# Tuning an antibody interface on a MoaD/ThiS family protein

The target is a bacterial protein of the MoaD/ThiS family, a group of small sulfur carriers with a ubiquitin-like fold. The binding site spans several strands, the loops around them and the C-terminal tail, and it mixes hydrophobic and charged side chains. The binder is an antibody Fv, with one heavy and one light variable domain.

Target sequence: MHIVVRLHGSFRVGRFREELRPYPEGTTAAQVVLDLDIPLNQPDIVIVNDERATLDRVLRDGDLLALFPLVAGG

Starting antibody: VH: EVKLEESGGGLVQPGGSMKLSCVASGFTYDDYSFNWVRQSPEKGLEWVAEIKHEDDKYVTYYAESVKGRFTISSDKSKRSVYLQMNNLRAEDTGIYFCSLTVYFYSYWGQGTLVTVSS VL: QAVVTQESALTTSPGETVTLTCRSSTGAIKSLKDANWVQEKPDHLFTGLIGGYGTRIPGVPARFSGSLIGDKAALTITGAQTDDEAIYFCALRLNNQWVFGGGTKLTVL

Computed backbone of the complex, before any changes:
Amino acid sequence: MHIVVRLHGSFRVGRFREELRPYPEGTTAAQVVLDLDIPLNQPDIVIVNDERATLDRVLRDGDLLALFPLVAGG
Amino acid sequence: EVKLEESGGGLVQPGGSMKLSCVASGFTYDDYSFNWVRQSPEKGLEWVAEIKHEDDKYVTYYAESVKGRFTISSDKSKRSVYLQMNNLRAEDTGIYFCSLTVYFYSYWGQGTLVTVSS
Amino acid sequence: QAVVTQESALTTSPGETVTLTCRSSTGAIKSLKDANWVQEKPDHLFTGLIGGYGTRIPGVPARFSGSLIGDKAALTITGAQTDDEAIYFCALRLNNQWVFGGGTKLTVL
């Protein structure tokens, strides 16, 4: 399946702003975060399509995953 | 950690002009926008204007009551937002707050008083 | 013109759970994407509480939560404290404009 991954703030440094990425069926938001070499405690806001989600969200083909870091962590 | 400081308020006659400023600090994120919000005893809180981030081409929005009279602008290098107010009316009297939105979080300044009176 | 409607006043007691609501004149609120809650304390001290998608602003106590209840946005205070006595404003994004409600005066006795 393919997921659009959108990164915000410090998550963009050394990575990308938005990218279409292949993942196995049943991949969770947490597994995408780990694949991007982001510690699981750093995403503060997780959005899947127009909904707030948690890292245990099972993603579907064509989903947009947006990740926002802690504001205080700047 | 996010800090907003408004300035430029004061007493002005009807038909006059005034420029408000707001300096923001304590943030380094993208996806921010600035808003001006005013408060009066008669109308409570009233949103006035918004200017979006550079990534959104600095798009502006205005409340109907101020269109054509007020202009919001920003200066990224100074982390500042401005409100140019022209043809002021008594109904524009109030405390003007600068508000910063970063992602989905809003932060507020302490306000600056604008009094439009003969 | 769009109108955002809130209870004018509510009274609660320390330790109680209280819910404030926010309604749009333009129709049912179907998403919290653009539903914000702000607290006002004397004198004109505004503090953001809940941002879009019910997101608690950093530093805001966990007893404050934002939710969607039926057609309305809601702010719930679970275990109200005496220093929660304040005016609470809802703001909604309607037709590319922010519209504030009239505010709810919360009294904690």
């Amino acid at each position: 399946m393919h997921i659009v991954v959108r990164l915000h703030g410090s998550f963009r440094v050394g990575r990308f702003r938005e990218e279409l990425r292949p993942y196995p069926e049943g991949t969770t938001a947490a597994q995408v975060v780990l694949d991007l070499d982001i510690p699981l405690n750093q995403p503060d806001i997780v959005i899947v399509n127009d909904e707030r989600a948690t890292l245990d969200r099972v993603l579907r083909d064509g989903d947009l995953l947006a990740l926002f870091p802690l504001v205080a962590g700047g | 950690e996010v800090k907003l400081e408004e300035s430029g308020g004061g007493l002005v006659q009807p038909g006059g002009s005034m420029k408000l400023s707001c300096v923001a600090s304590g943030f380094t994120y993208d996806d921010y926008s600035f808003n001006w919000v005013r408060q009066s005893p008669e109308k409570g809180l009233e949103w006035v204007a918004e200017i979006k981030h550079e990534d959104d081409k600095y798009v502006t929005y205005y409340a109907e009551s101020v269109k054509g009279r007020f202009t919001i602008s920003s200066d990224k290098s100074k982390r500042s937002v401005y409100l140019q107010m022209n043809n002021l009316r008594a109904e524009d009297t109030g405390i003007y707050f600068c508000s910063l939105t970063v992602y989905f979080y809003s932060y507020w300044g302490q306000g600056t008083l604008v009094t439009v009176s003969s | 013109q769009a109108v955002v409607t809130q209870e004018s006043a509510l009274t609660t007691s320390p330790g109680e759970t209280v819910t404030l609501t926010c309604r749009s004149s333009t129709g049912a609120i179907k998403s919290l994407k653009d539903a914000n809650w702000v607290q006002e304390k004397p004198d004109h001290l505004f503090t953001g509480l809940i941002g879009g998608y019910g997101t608690r602003i950093p530093g805001v106590p966990a007893r404050f939560s934002g939710s969607l209840i039926g057609d309305k946005a809601a702010l719930t205070i679970t275990g109200a404290q005496t220093d929660d006595e304040a005016i609470y404003f809802c703001a909604l994004r309607l037709n590319n404009q922010w519209v504030f409600g009239g505010g709810t005066k919360l009294t904690v006795l």

Every structure here is predicted, and each effect comes from comparing computed interfaces, with nothing measured. Positions run sequentially along each chain, not by an antibody numbering scheme. Antibody residues are labelled heavy or light, so a residue with neither label belongs to the target. Each step is compared with the parent sequence, the best design up to that point.

## CDR-H3 and the surface around F68

Step 1 changes heavy Y to D at positions 29 and 103, and light N to S at position 95. Computed binding goes down, and the variant has no reliable pose. In the parent sequence, heavy Y103 lies against H8, F68, P69 and V71, while heavy Y29 rests on V71 and hydrogen bonds to the A72 backbone. Light N95 has no lasting contact. Two short, charged side chains probably cover this largely nonpolar surface poorly.

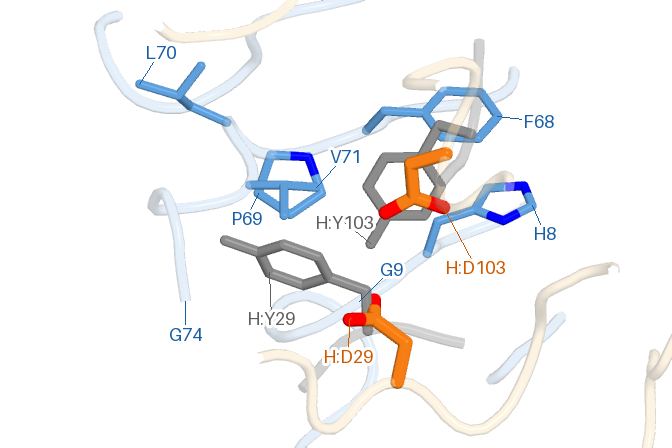
Heavy Y to D at positions 29 and 103 near H8, F68, P69 and V71, with old side chains gray, new ones orange and target residues blue. These views use one predicted model apiece and draw its polar contacts as dashes; the description keeps to bonds found in a majority of the models.

Step 2 pairs heavy Y to T at position 103 with light T to W at position 55. The modelled interaction gets much weaker, with no dependable placement. Threonine is probably too small to span the surface under heavy Y103. Tryptophan may also crowd the spot where light T55 sits against I45 and hydrogen bonds to R52.

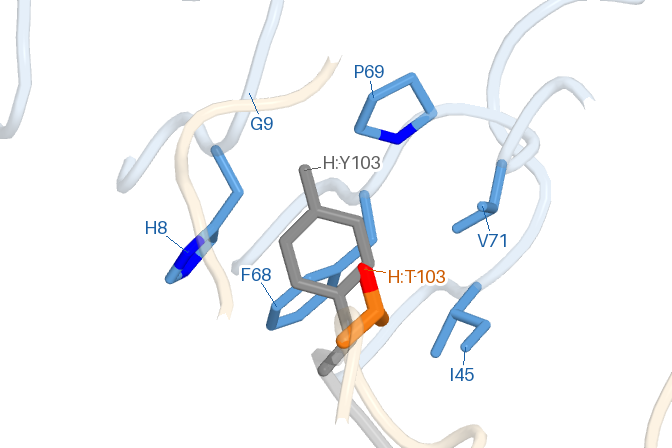
Heavy Y to T at position 103, beside H8, F68, P69 and V71.

Step 3 makes two heavy changes, Y to K at position 103 and Y to F at position 107. This is predicted to weaken binding sharply, and the pose is again uncertain. Heavy Y107 only grazes V71, so suspicion falls on the lysine, which has length but no flat ring to lay against F68 and P69.

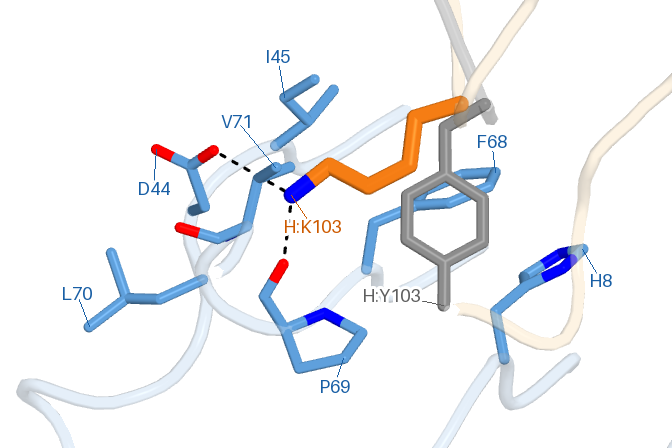
Heavy Y to K at position 103, with H8, F68, P69 and V71 nearby.

## CDR-L2 and the charged rim

Step 4 combines heavy Y to I at position 107 with light Y to F at position 53. Computed binding is essentially unchanged. Light F53 still lies on I47 and D50, and it adds R52, but without a hydroxyl it loses the hydrogen bond to D50. Light T55 stops packing against R52, and heavy I107 makes no steady contact. The gains and losses may offset each other, and the parent sequence stays.

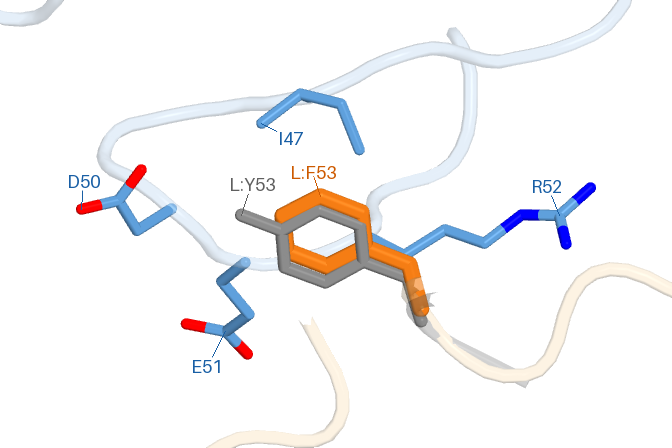
Light Y to F at position 53, among I47, D50, E51 and R52.

In step 5, heavy D to L at position 55 comes with heavy Y to F at position 105. Predicted binding drops steeply, and no trustworthy pose emerges. Heavy D55 forms a salt bridge with R17 in the parent sequence, and heavy Y105 hydrogen bonds to D44 while touching I45 and V71. Neither new side chain can make these polar links, and either loss could matter.

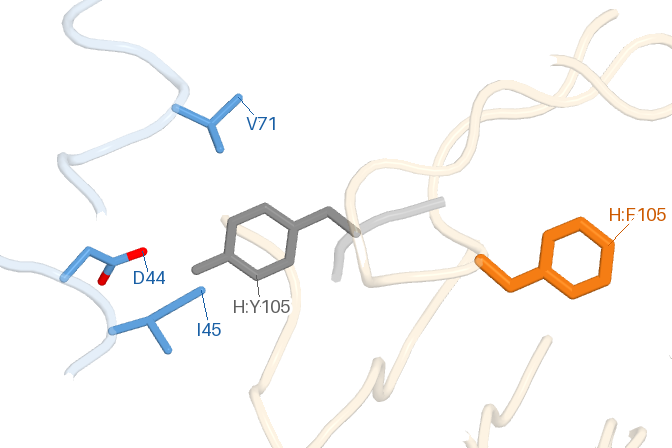
Heavy Y to F at position 105 near D44, I45 and V71, with the variant laid onto the earlier design's pose.

Step 6 tries heavy G to L at position 26 and light T to V at position 55. The modelled interaction gets stronger. Light V55 gives up the hydrogen bond to R52 but stays packed against it and I45. Valine has nearly the shape of threonine, and its extra methyl may suit I45 better than a hydroxyl does. Heavy L26 also brushes G74, where glycine had no stable contact. Both changes enter the parent sequence, with their separate contributions unknown.

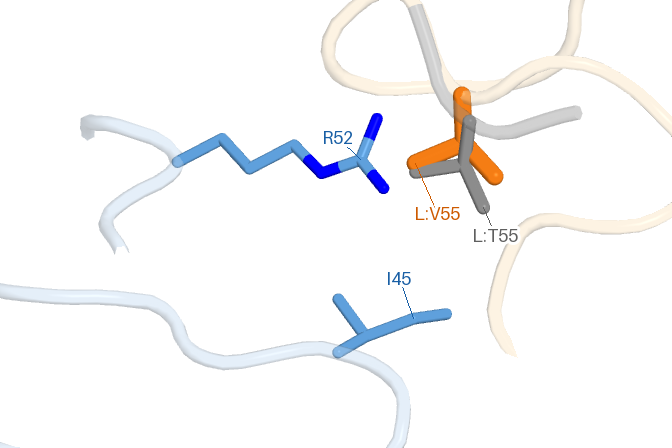
Light T to V at position 55, next to I45 and R52.

## CDR-H1 and the neighboring heavy loops

Step 7 brings three heavy changes: L to Y at position 26, D to S at position 31 and F to K at position 104. Computed binding falls a long way, leaving no credible pose. Heavy L26 has little contact to lose, but heavy D31 pairs with R12 in the current parent sequence, and heavy F104 sits on I45 and F68. Removing a salt bridge while putting a charge on a hydrophobic patch is a plausible cause.

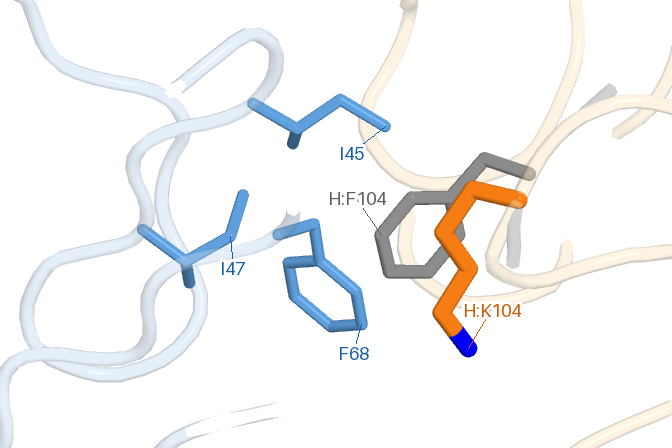
Heavy F to K at position 104, facing I45, I47 and F68.

Step 8 changes heavy Y to N at position 29 and heavy Y to L at position 103. A much weaker interaction is predicted, and the model cannot place the antibody with confidence. Heavy Y103 now also hydrogen bonds to the G9 backbone. Leucine is hydrophobic but offers neither that bond nor a broad ring, and asparagine may cover V71 less well than heavy Y29.

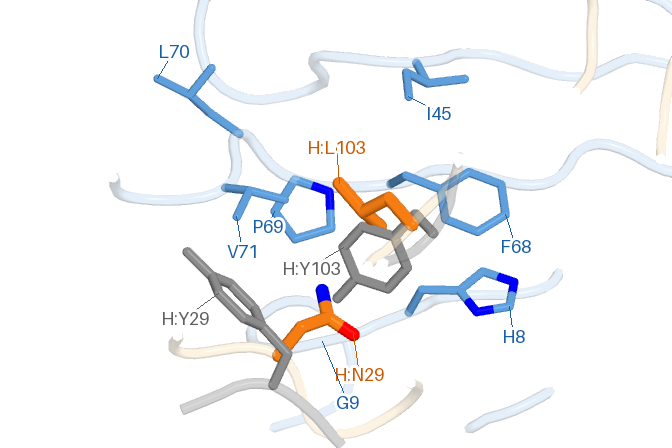
Heavy Y to L at position 103 and Y to N at position 29, around H8, F68, P69 and V71.

Step 9 takes heavy D to N at position 30 and heavy D to S at position 31. Computed binding goes far down, and the pose is unresolved. Heavy D30 only skims R12, while heavy D31 makes the salt bridge. With both neutralized, R12 loses two nearby negative charges, which suggests that it needs an acidic partner.

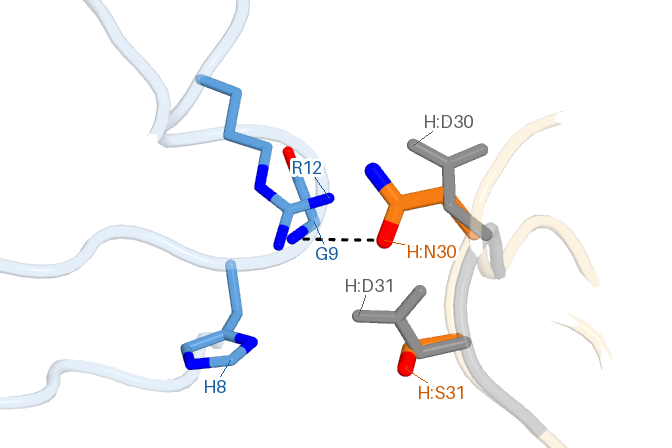
Heavy D to N at position 30 and D to S at position 31, near H8, G9 and R12.

Step 10 changes heavy Y to E at position 29 and heavy D to E at position 31. The pair is predicted to strengthen binding. Heavy E31 keeps the salt bridge with R12 and also packs against H8 and hydrogen bonds to it, perhaps thanks to its extra methylene. Heavy E29 loses the bond to the A72 backbone but still touches V71, so that contact needs no ring. Elsewhere, heavy E54 gains salt bridges with R12 and R17. Both changes are carried forward.

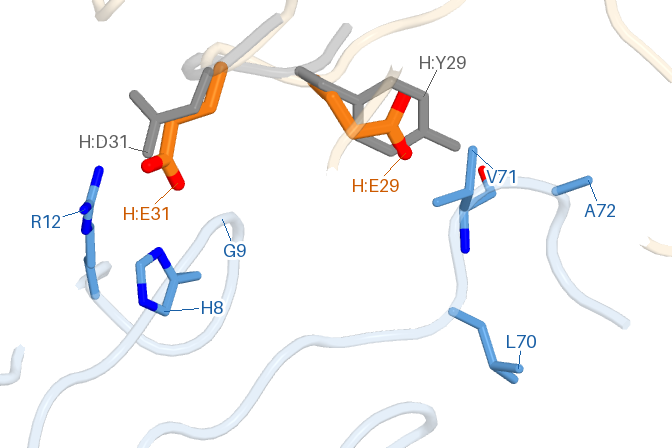
Heavy Y to E at position 29 and D to E at position 31, with H8, R12, V71 and A72.

Step 11 tests heavy Y to F at position 58 and heavy S to A at position 106. The modelled interaction holds about level. Neither position has a steady target contact before or after. Heavy E54 loses both new salt bridges, which hints that they contribute little. Neither change is kept.

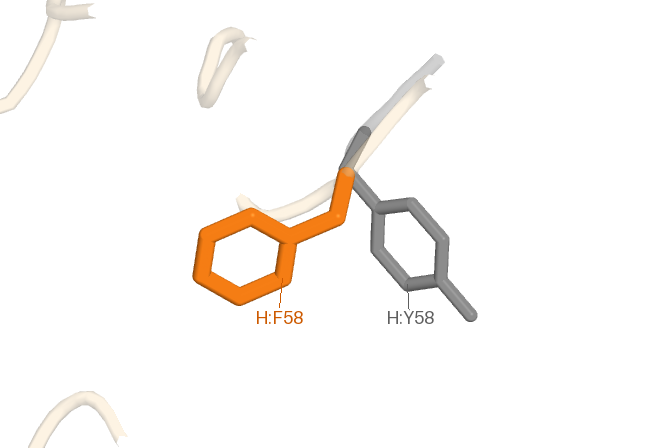
Heavy Y to F at position 58, with no target residue close enough to draw.

## CDR-H3 and CDR-L2 across the strands

Step 12 joins heavy Y to F at position 103, heavy F to L at position 104 and light Y to R at position 53. Computed binding goes down. Heavy F103 keeps the ring's packing but loses the hydrogen bond to G9, and heavy L104 touches I47 as well as I45 and F68. Light R53 forms a salt bridge with D50 but comes close to the like charge of R6. Heavy D30 also loses a salt bridge with R12, and heavy E31 its packing on H8. The lost bonds or the repulsion could explain the decline.

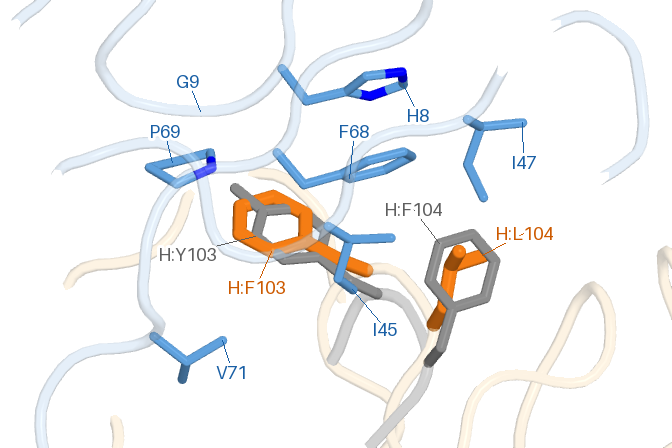
Heavy Y to F at position 103 and F to L at position 104, against H8, G9, I45, I47 and F68.

Step 13 combines heavy D to P at position 55, heavy Y to D at position 103 and light Y to F at position 53. The modelled interaction is far weaker and has no reliable geometry. The changes remove the acid facing R17, the ring over F68 and the hydroxyl facing D50. Since the light change was part of the neutral step 4, the heavy changes are the likelier causes.

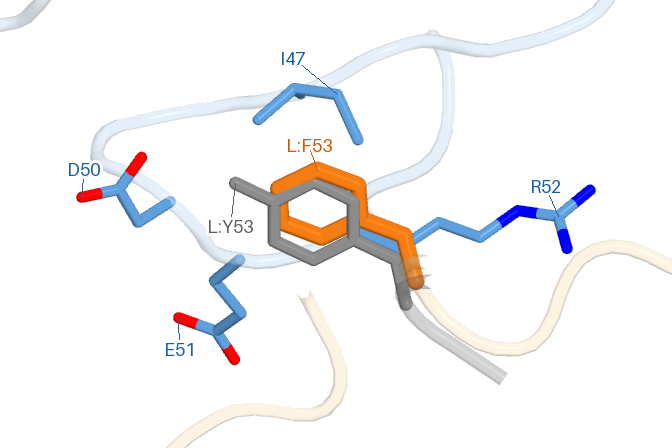
Light Y to F at position 53, beside I47, D50, E51 and R52.

Step 14 changes heavy Y to R at position 105, heavy S to A at position 106 and light R to K at position 56. Computed binding goes up. Heavy R105 trades the tyrosine's hydrogen bond to D44 and its packing on I45 and V71 for a salt bridge with D44. That charge pairing is a plausible source of the gain, since heavy A106 has no steady contact and light K56, like the arginine before it, only grazes R52. However, the light G54 backbone also gains a hydrogen bond to R52, while heavy D30 and heavy E54 lose salt bridges with R12. All three changes join the parent sequence.

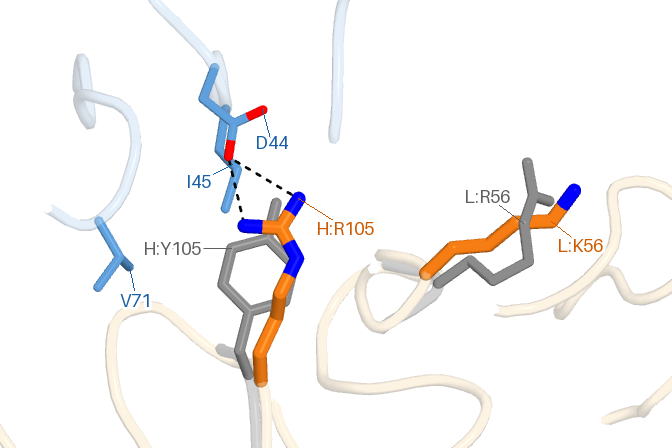
Heavy Y to R at position 105 and light R to K at position 56, with D44, I45 and V71 shown.

## The loops at R17, D50 and H8

Step 15 pairs heavy D to S at position 55 with light K to V at position 33. These changes are predicted to weaken binding. Heavy S55 loses the salt bridge with R17 and finds no replacement, while light position 33 stays in marginal contact with D50. The missing acid is the simplest explanation, and it fits the results with leucine and proline at heavy position 55.

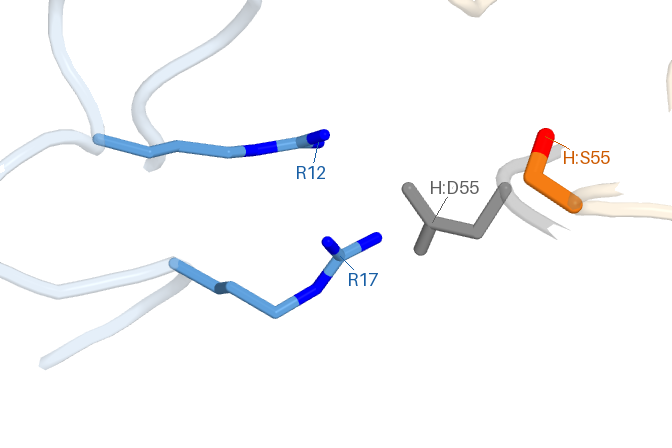
Heavy D to S at position 55, near R12 and R17.

Step 16 makes two light changes, Y to H at position 53 and G to Y at position 54. The modelled interaction weakens greatly. Light H53 keeps I47 and D50 but loses R52, and its hydrogen bond goes to the D50 backbone. Light Y54 hardly reaches R52 and lacks the glycine's backbone bond to it. Light S31 also loses a hydrogen bond to D50, though light K33 gains a salt bridge there. A bulky residue in place of glycine may distort the loop.

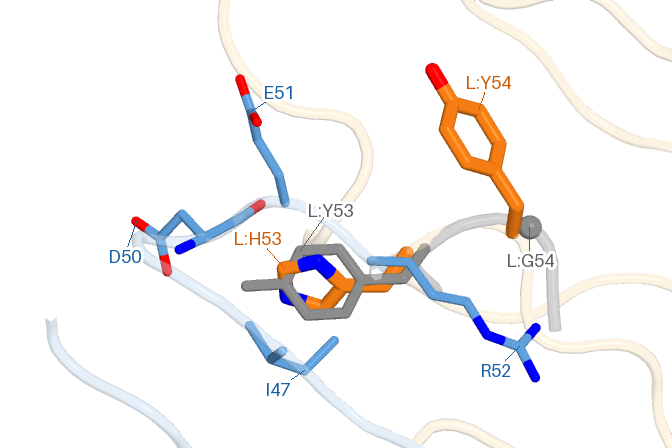
Light Y to H at position 53 and G to Y at position 54, around I47, D50, E51 and R52.

Step 17 changes heavy Y to E at position 103 and heavy F to N at position 104. Computed binding drops sharply, with no convincing pose. The two parent rings together cover H8, I45, F68, P69 and V71, and smaller polar side chains probably cannot bury that surface.

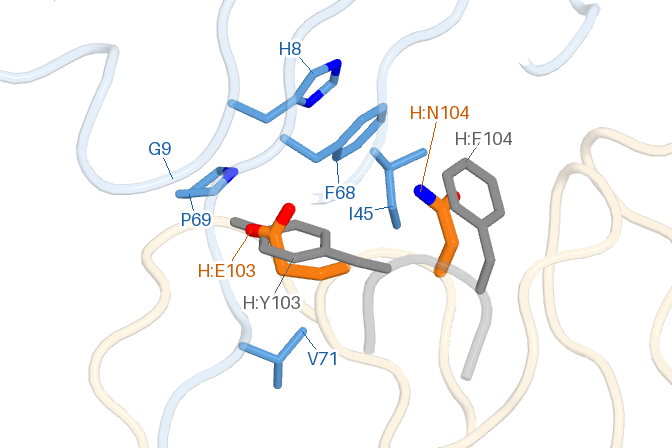
Heavy Y to E at position 103 and F to N at position 104, over H8, I45, F68, P69 and V71.

Step 18 combines heavy E to D at position 31 with light Y to F at position 53. The modelled interaction gets weaker. Heavy D31 keeps the bonds to both H8 and R12, light F53 adds contact with E51, and heavy L26 settles against G74. However, light F53 cannot hydrogen bond to D50, and the bonds from light S31 to D50 and light G54 to R52 also disappear. This loosened network may matter more than in step 4, though the shorter acid could contribute too.

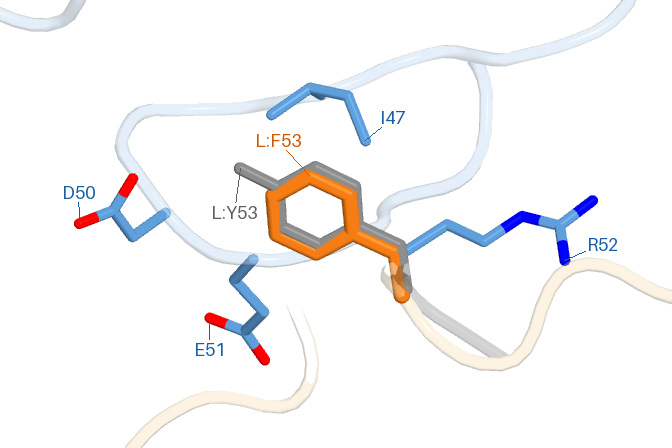
Light Y to F at position 53, set against I47, D50, E51 and R52.

## The whole interface

The best design is the one from step 14, which carries the changes from steps 6, 10 and 14. Its computed binding is far stronger than that of the starting antibody, and its interface is predicted with confidence.

Final antibody: VH: EVKLEESGGGLVQPGGSMKLSCVASLFTEDEYSFNWVRQSPEKGLEWVAEIKHEDDKYVTYYAESVKGRFTISSDKSKRSVYLQMNNLRAEDTGIYFCSLTVYFRAYWGQGTLVTVSS VL: QAVVTQESALTTSPGETVTLTCRSSTGAIKSLKDANWVQEKPDHLFTGLIGGYGVKIPGVPARFSGSLIGDKAALTITGAQTDDEAIYFCALRLNNQWVFGGGTKLTVL

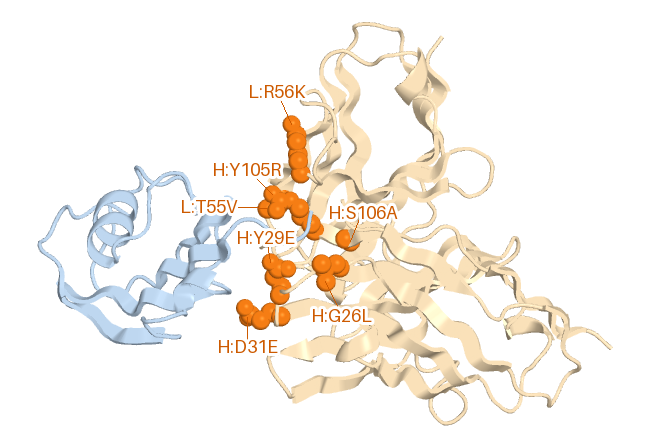
The final complex, with the target pale blue, the antibody pale orange and the side chains that differ from the start as orange spheres.

The predictions favor a hydrophobic center ringed by matched charges, although no change was tested alone. The center wants a tyrosine at heavy 103, covering H8, F68, P69 and V71 and bonding to the G9 backbone. Beside it, a phenylalanine at heavy 104 covers I45 and F68, while heavy V102 and heavy E29 touch V71.

Around the edge, the predictions favor an acid at heavy 31 for H8 and R12, with glutamate in the best design, an aspartate at heavy 55 for R17, and an arginine at heavy 105 for D44. On the light chain, they favor a tyrosine at 53 bonding to D50 alongside light S31, a glycine at 54 whose backbone meets R52, and a compact valine at 55 against I45.

The changes to avoid are those that recur in designs with weaker predicted binding: nonaromatic residues at heavy 103, polar or charged ones at heavy 104, and loss of the acids facing R12 and R17. Large rings at light 54 or 55 also look unfavorable, though each rests on a single variant.